Tuning a minibinder against a bacterial DksA C4-type domain-containing protein

The starting design was a 73-residue minibinder that laid two helices and their connecting loop against a mostly helical surface of its target, a bacterial DksA C4-type domain-containing protein.

Target sequence: MPTPMSQWRARLESQRQEIQARIDKIRRDEQQETARGETDTAHEWENADVRDDLLAVAGRELRQVDAALQQIDLGTYGLCEVCEEPIAEKRLDALPFATRCIECAD

Starting binder: SERERLRRAKRRVRLAYRLAKDNNVSAEAFEDILERLFNRVSGRLSDANARELRALIERYLRRYARYRARLAQ

The two are predicted to dock like this:
Amino acid sequence: MPTPMSQWRARLESQRQEIQARIDKIRRDEQQETARGETDTAHEWENADVRDDLLAVAGRELRQVDAALQQIDLGTYGLCEVCEEPIAEKRLDALPFATRCIECAD
Amino acid sequence: SERERLRRAKRRVRLAYRLAKDNNVSAEAFEDILERLFNRVSGRLSDANARELRALIERYLRRYARYRARLAQ
Repeated sequence: MPTPMSQWRARLESQRQEIQARIDKIRRDEQQETARGETDTAHEWENADVRDDLLAVAGRELRQVDAALQQIDLGTYGLCEVCEEPIAEKRLDALPFATRCIECAD
Repeated sequence: SERERLRRAKRRVRLAYRLAKDNNVSAEAFEDILERLFNRVSGRLSDANARELRALIERYLRRYARYRARLAQ
């Protein structure tokens, strides 16, 4: 039974909000840690490095959500961008912004 | 030293795990985060130490996937 496209759009819009909130929280937590002096010198760069990775990956997820929303507008949502075969609904249920099938994903 | 580089990399893996949990990061995003970490440091490690770091990363990936699966219940 196929999920209606309006339901996919709503899930993607909800995920967009969640990803943005994650970015905001990471930045707030960093600010609070700095204000409390909770880092020592040996670990300051390690903490910043990891937080930068979380932010970079969240930014990529945000771009993927926006691309998936555009696919909905174009009528191509659910097709792998590499092989053009349908992405399994189970994969889309787990990761609504997936643009590649499991075989083409890195 | 290379020993210190490995220790710092391991600390980063543990920190990434904690931050991923605290920030509701997906299992796929966590895998991406740890691959980025590995790619930045592996060229500065011996083959033996790189294998040790990869083994640690694989353990954390499995642990995080189980954690995310429990949240979905």

On the binder's first helix, R11 and R12 formed salt bridges with target E46 and D49, while L15 and L19 rested against target V50. On its second helix, I33 sat among target D53, L54 and V57, R36 and R40 paired with target D53, and D32 paired with target R60. The loop reached target R22 and E61.

Every structure and effect on binding here came from a structure prediction model, so treat them as plausible guesses rather than measurements. Each round applied substitutions to the binder in the best design so far.

1. R8→D + A20→V made the design far less likely to bind, by the model. Binder R8 had only grazed target E46, but aspartate put a negative charge beside that glutamate, suggesting repulsion. Binder V20 made only faint contact with target L54. The starting design stayed.

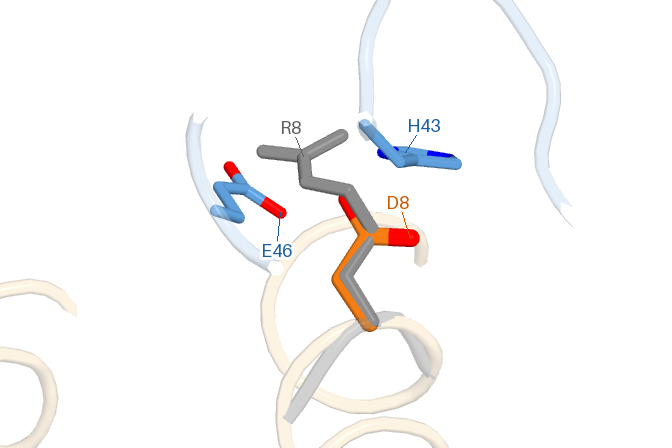
R8→D near target H43 and E46, with the old binder overlaid on the new pose, the old side chain gray, the new one orange and target residues blue. These views use one predicted model apiece and draw its polar contacts as dashes; the text counts only contacts that most of the models share.

2. R11→F + L37→A was predicted to be very harmful and was dropped. Phenylalanine lay against target H43 and E46 but gave up the salt bridge to E46, although binder R8 and R12 picked up that partner. Binder position 37 had no stable target contact either way, so any cost from alanine may have come from poorer packing within the binder.

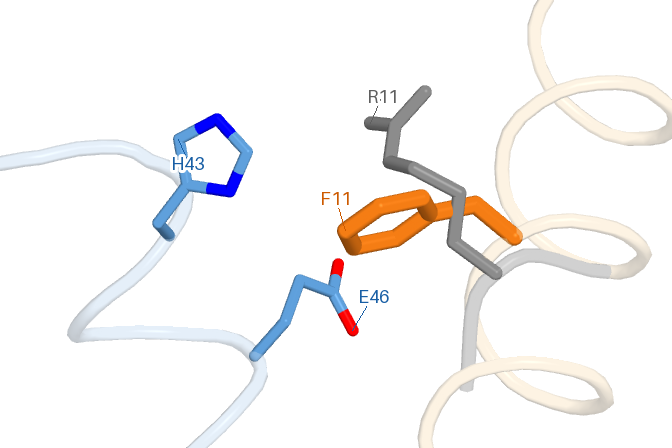
R11→F beside target H43 and E46.

3. R11→Y + E28→M was predicted to be helpful, and the pair was carried forward. Tyrosine lay against target H43 and E46, as phenylalanine had, and also hydrogen-bonded to target N47, while binder R8 took over the salt bridge to E46. Binder M28 kept the contact with target L95, a more natural partner for methionine than for glutamate. Either substitution could have supplied the gain.

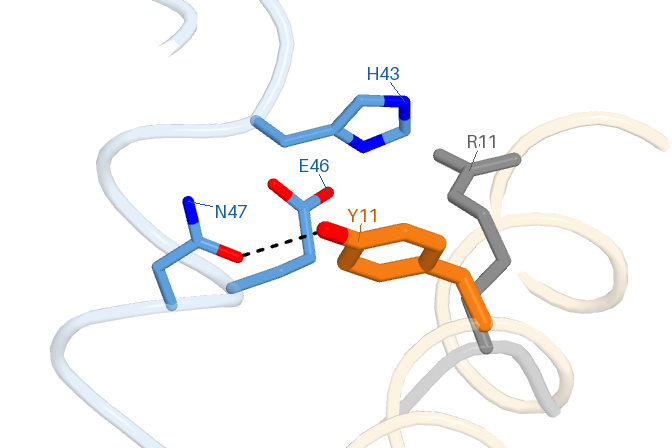
R11→Y with target H43, E46 and N47.

4. With L15→N + L37→N, the model found binding far less likely than for the round 3 design, which stayed. Binder N15 hydrogen-bonded to target N47 but lost leucine's contact with target V50, and binder Y11 lost its own bond to N47. Nonpolar contact had apparently been traded for a bond that merely replaced another. Binder position 37 still only brushed target D53.

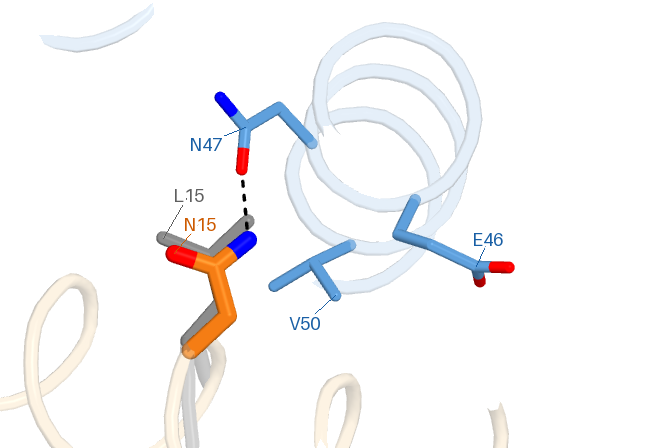
L15→N among target E46, N47 and V50.

5. R8→Y + D32→S came out as very harmful in the prediction and was discarded. Binder position 8 lost its salt bridge to target E46, and position 32 lost its bridge to target R60, though serine still touched target V57. The bond from binder Y11 to target N47 also went. Lost charge pairing on both helices was a plausible cause.

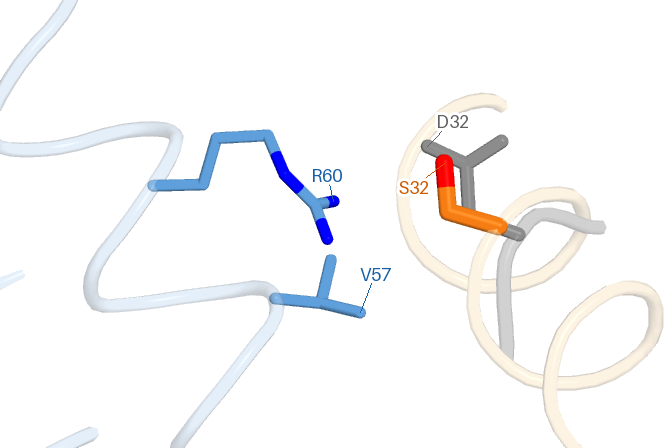
D32→S next to target V57 and R60.

6. A29→V + R36→E left the design far less likely to bind, by the model, and was not kept. The binder could not be placed reliably, so there were no new contacts to read. Glutamate may have repelled target D53, the former partner of binder R36, and valine may have crowded the spot where binder A29 skimmed target V57 and E61.

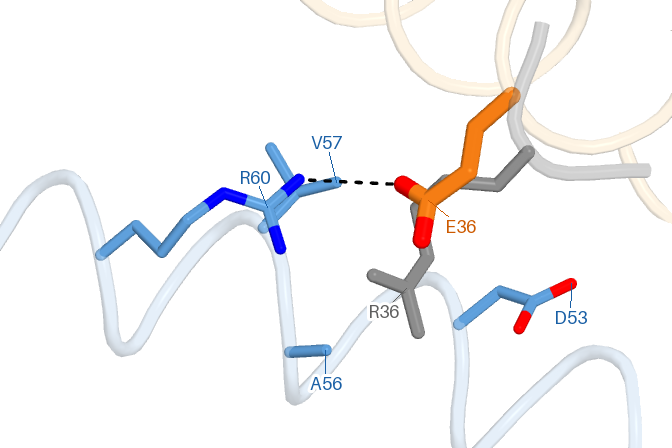
R36→E with target D53, A56, V57 and R60.

7. R12→S + L37→I made binding more likely, by the model, and gave the new best design so far. Serine surrendered the salt bridge to target D49 and most contact with target E46 and V50, while isoleucine only grazed target V50 and D53. However, binder R36 and R40 now settled against target D53 and D49, respectively. Removing a bulky arginine or reshaping position 37 may have let the second helix seat better.

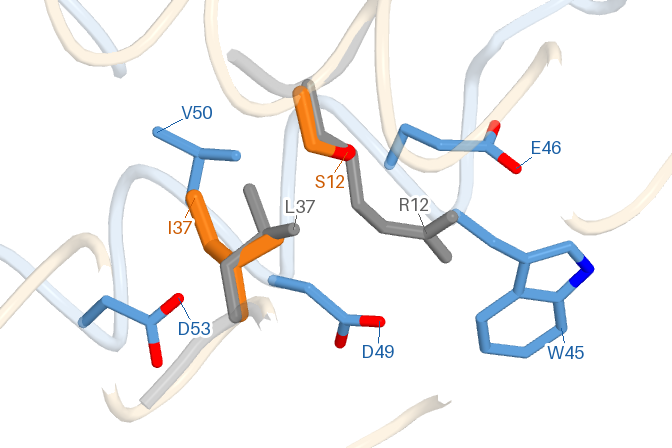
R12→S and L37→I near target E46, D49, V50 and D53.

8. Y11→Q + L19→A was predicted to be harmful relative to the round 7 design, which stayed. Glutamine still touched target E46 but lost the contact with target H43 and the hydrogen bond to N47. Binder A19 still reached target L54, while binder L15 slipped off target V50. The smaller side chains probably loosened the first helix's fit.

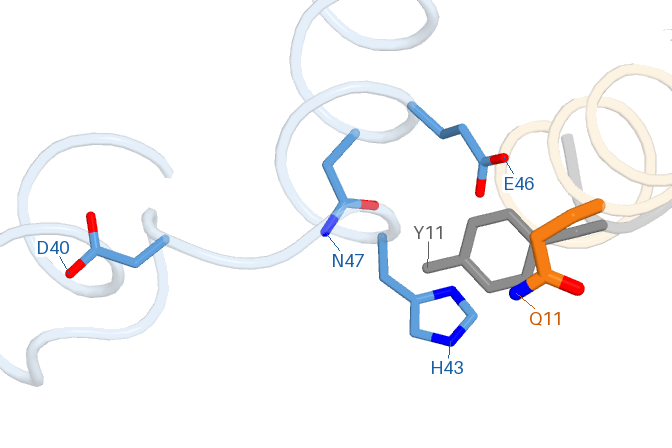
Y11→Q with target D40, H43, E46 and N47.

9. V25→L + D32→A was predicted to be harmless, but offered no gain and was not kept. Binder L25 made fuller contact with target R22 than valine had. Binder A32 stayed against target V57 without the salt bridge to R60. Either that bridge was dispensable or the leucine compensated, which hinted that losing binder R8 had mattered more in round 5.

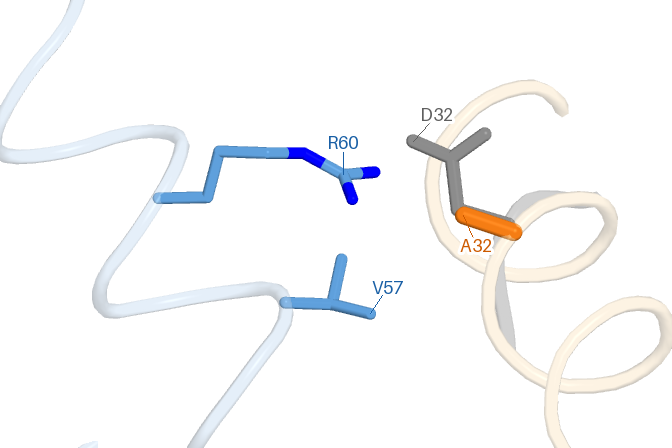
D32→A beside target V57 and R60.

10. After D22→E + I33→V, binding was about as likely as before, by the model, and the best design so far stood. Valine preserved isoleucine's contacts with target D53, L54 and V57, so a slightly smaller branched side chain seemed adequate. Binder E22 came near the like charge of target D29 without an evident net penalty.

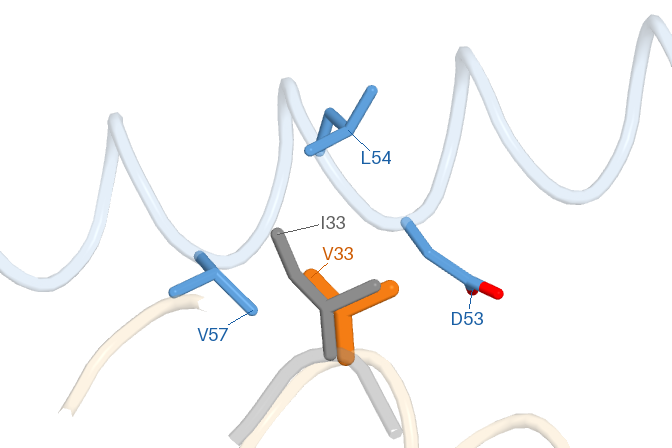
I33→V against target D53, L54 and V57.

11. The model judged R8→T + A16→I very harmful, and the pair was set aside. No dependable pose emerged, leaving the cause uncertain. Threonine could not have reproduced the salt bridge from binder R8 to target E46, and isoleucine may have been too large where binder A16 had just reached target V50.

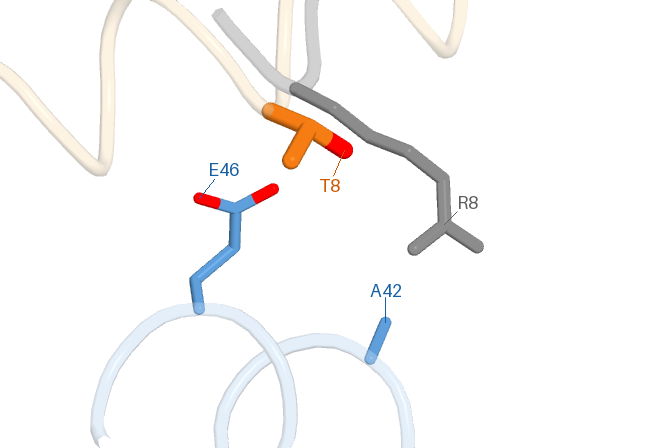
R8→T with target A42 and E46.

12. A20→G + R36→D made the design less likely to bind, by the model, and was rejected. Aspartate replaced the salt bridge to target D53 with a like-charge encounter, and binder D32 lost its hold on target V57 and R60. As in round 6, an acid seemed ill suited here. Glycine also lost a faint contact with target L54 and may have destabilized the binder's first helix.

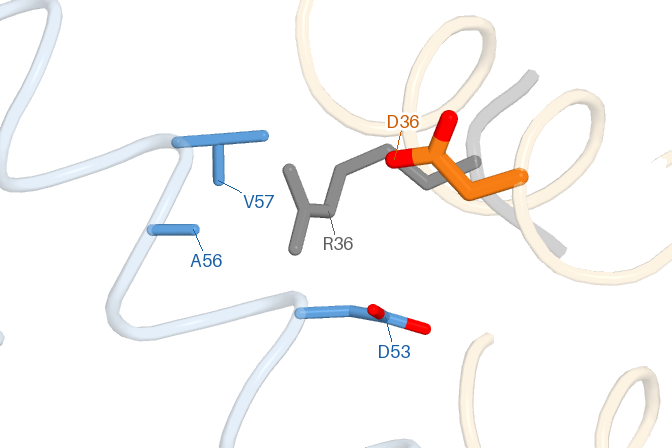
R36→D near target D53, A56 and V57.

13. L15→N + D32→Q was harmful in the prediction and went no further. Binder N15 again bonded to target N47 at the apparent expense of binder Y11, and again left target V50, although binder L19 moved onto it. Binder Q32 kept contact with target V57 and held R60 through a hydrogen bond instead of a salt bridge. The echo of round 4 cast suspicion on the asparagine without isolating it.

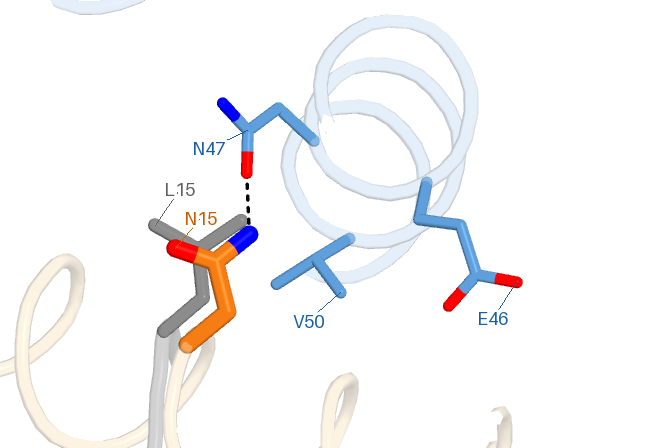
L15→N beside target E46, N47 and V50.

14. R8→K + Y11→L lowered the modelled likelihood of binding, so neither was retained. Lysine kept the positive charge but made no salt bridge to target E46, perhaps for want of arginine's reach and broad charged tip. Leucine touched target E46 but offered neither the ring that had met target H43 nor a hydroxyl for target N47.

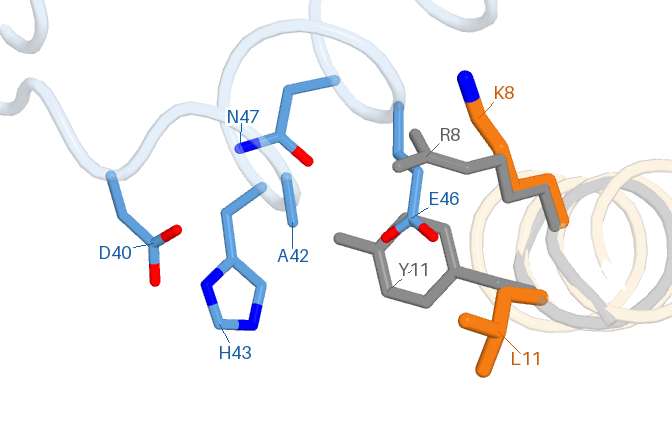
Y11→L and R8→K near target H43, E46 and N47.

15. R7→V + D22→E was harmless according to the model, with no gain to carry forward. Binder position 7 had no lasting target contact as arginine or valine, and position 22 only skimmed target K25 as either acid. Both appeared peripheral to the interface.

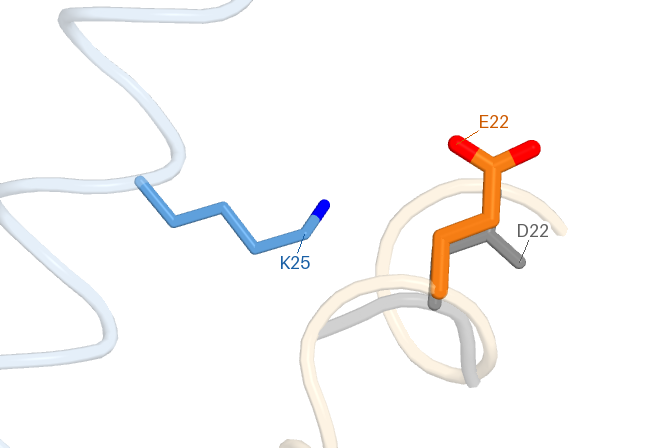
D22→E next to target K25.

16. With Y11→D + S26→N, the design was far less likely to bind, by the model, and the pair was dropped. Aspartate lost tyrosine's contacts with target H43 and N47 and brought a negative charge close to target E46. Binder N26 kept the hydrogen bond to target E61, making position 11 the likelier cause.

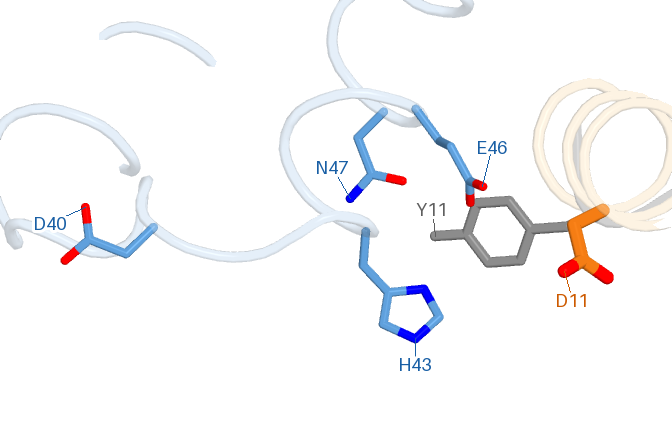
Y11→D among target D40, H43, E46 and N47.

17. L15→P + N23→E was predicted to be very harmful and was not adopted. Proline scarcely reached target N47 and V50, binder R8 lost target E46, and binder Y11 lost target H43, all consistent with a distorted first helix. Binder E23 gained a salt bridge to target K25 but also sat near the negative charge of target D29.

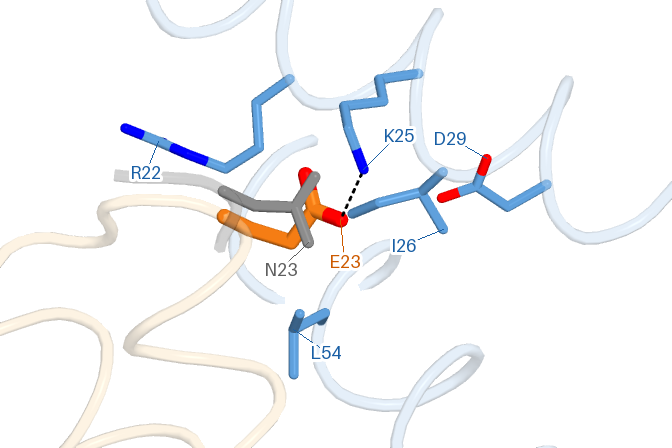
N23→E with target R22, K25, I26 and D29.

18. L15→R + N24→E made binding less likely, by the model, and was not kept. Arginine retained contact with target N47 and V50 and hydrogen-bonded to N47, but it approached the positive target R51, and binder Y11 lost its bond to N47. Binder E24 kept the backbone hydrogen bond to target R22 but lost the bond to target E18, a poor partner for another acid.

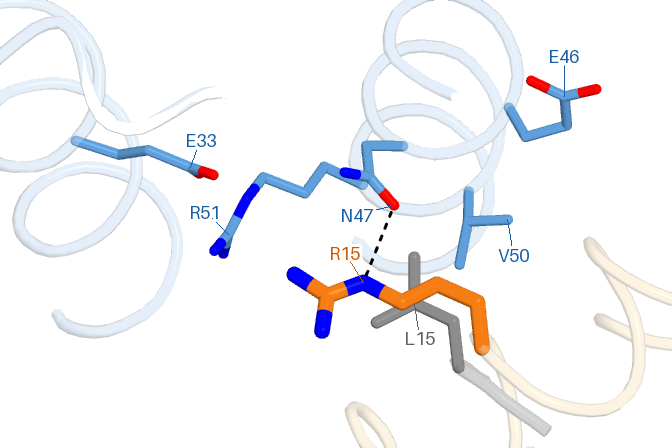
L15→R near target N47, V50 and R51.

The best design overall came from round 7 and carried R11→Y + R12→S + E28→M + L37→I. By the model, it was far more likely to bind than the starting design, and its interface was predicted with confidence.

Final binder: SERERLRRAKYSVRLAYRLAKDNNVSAMAFEDILERIFNRVSGRLSDANARELRALIERYLRRYARYRARLAQ

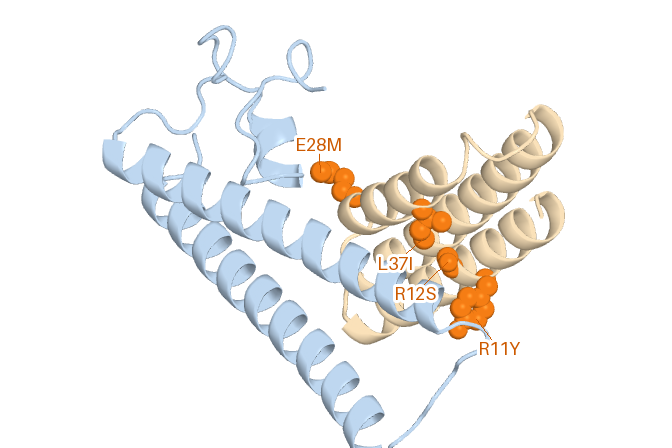
The whole final complex, with the target pale blue, the binder pale orange and side chains that differ from the start as orange spheres.

Because substitutions came in pairs, the lessons for single positions remained inferences. The predictions favored binder arginines along the target's acidic stripe, with R8 at target E46, R36 at target D53, and R40 at target D49 and D53, although arginine was not needed at binder positions 11 or 12. They favored tyrosine at binder position 11, meeting target H43 and N47, and nonpolar side chains over target V50, L54 and V57, supplied by binder L15, L19 and either I33 or V33.

Around the loop, the favored design used small polar residues, binder N23, N24 and S26, to hydrogen-bond with target E18, R22, K25 and E61, and placed binder M28 against target L95. Binder position 37 fared best as a bulky nonpolar residue despite little target contact, while positions 7 and 22 looked tolerant and the salt bridge from position 32 looked negotiable. The predictions disfavored designs with acids at binder positions 8, 11 or 36, a polar residue or proline in place of binder L15, or a new hydrogen bond to target N47 that displaced the tyrosine's.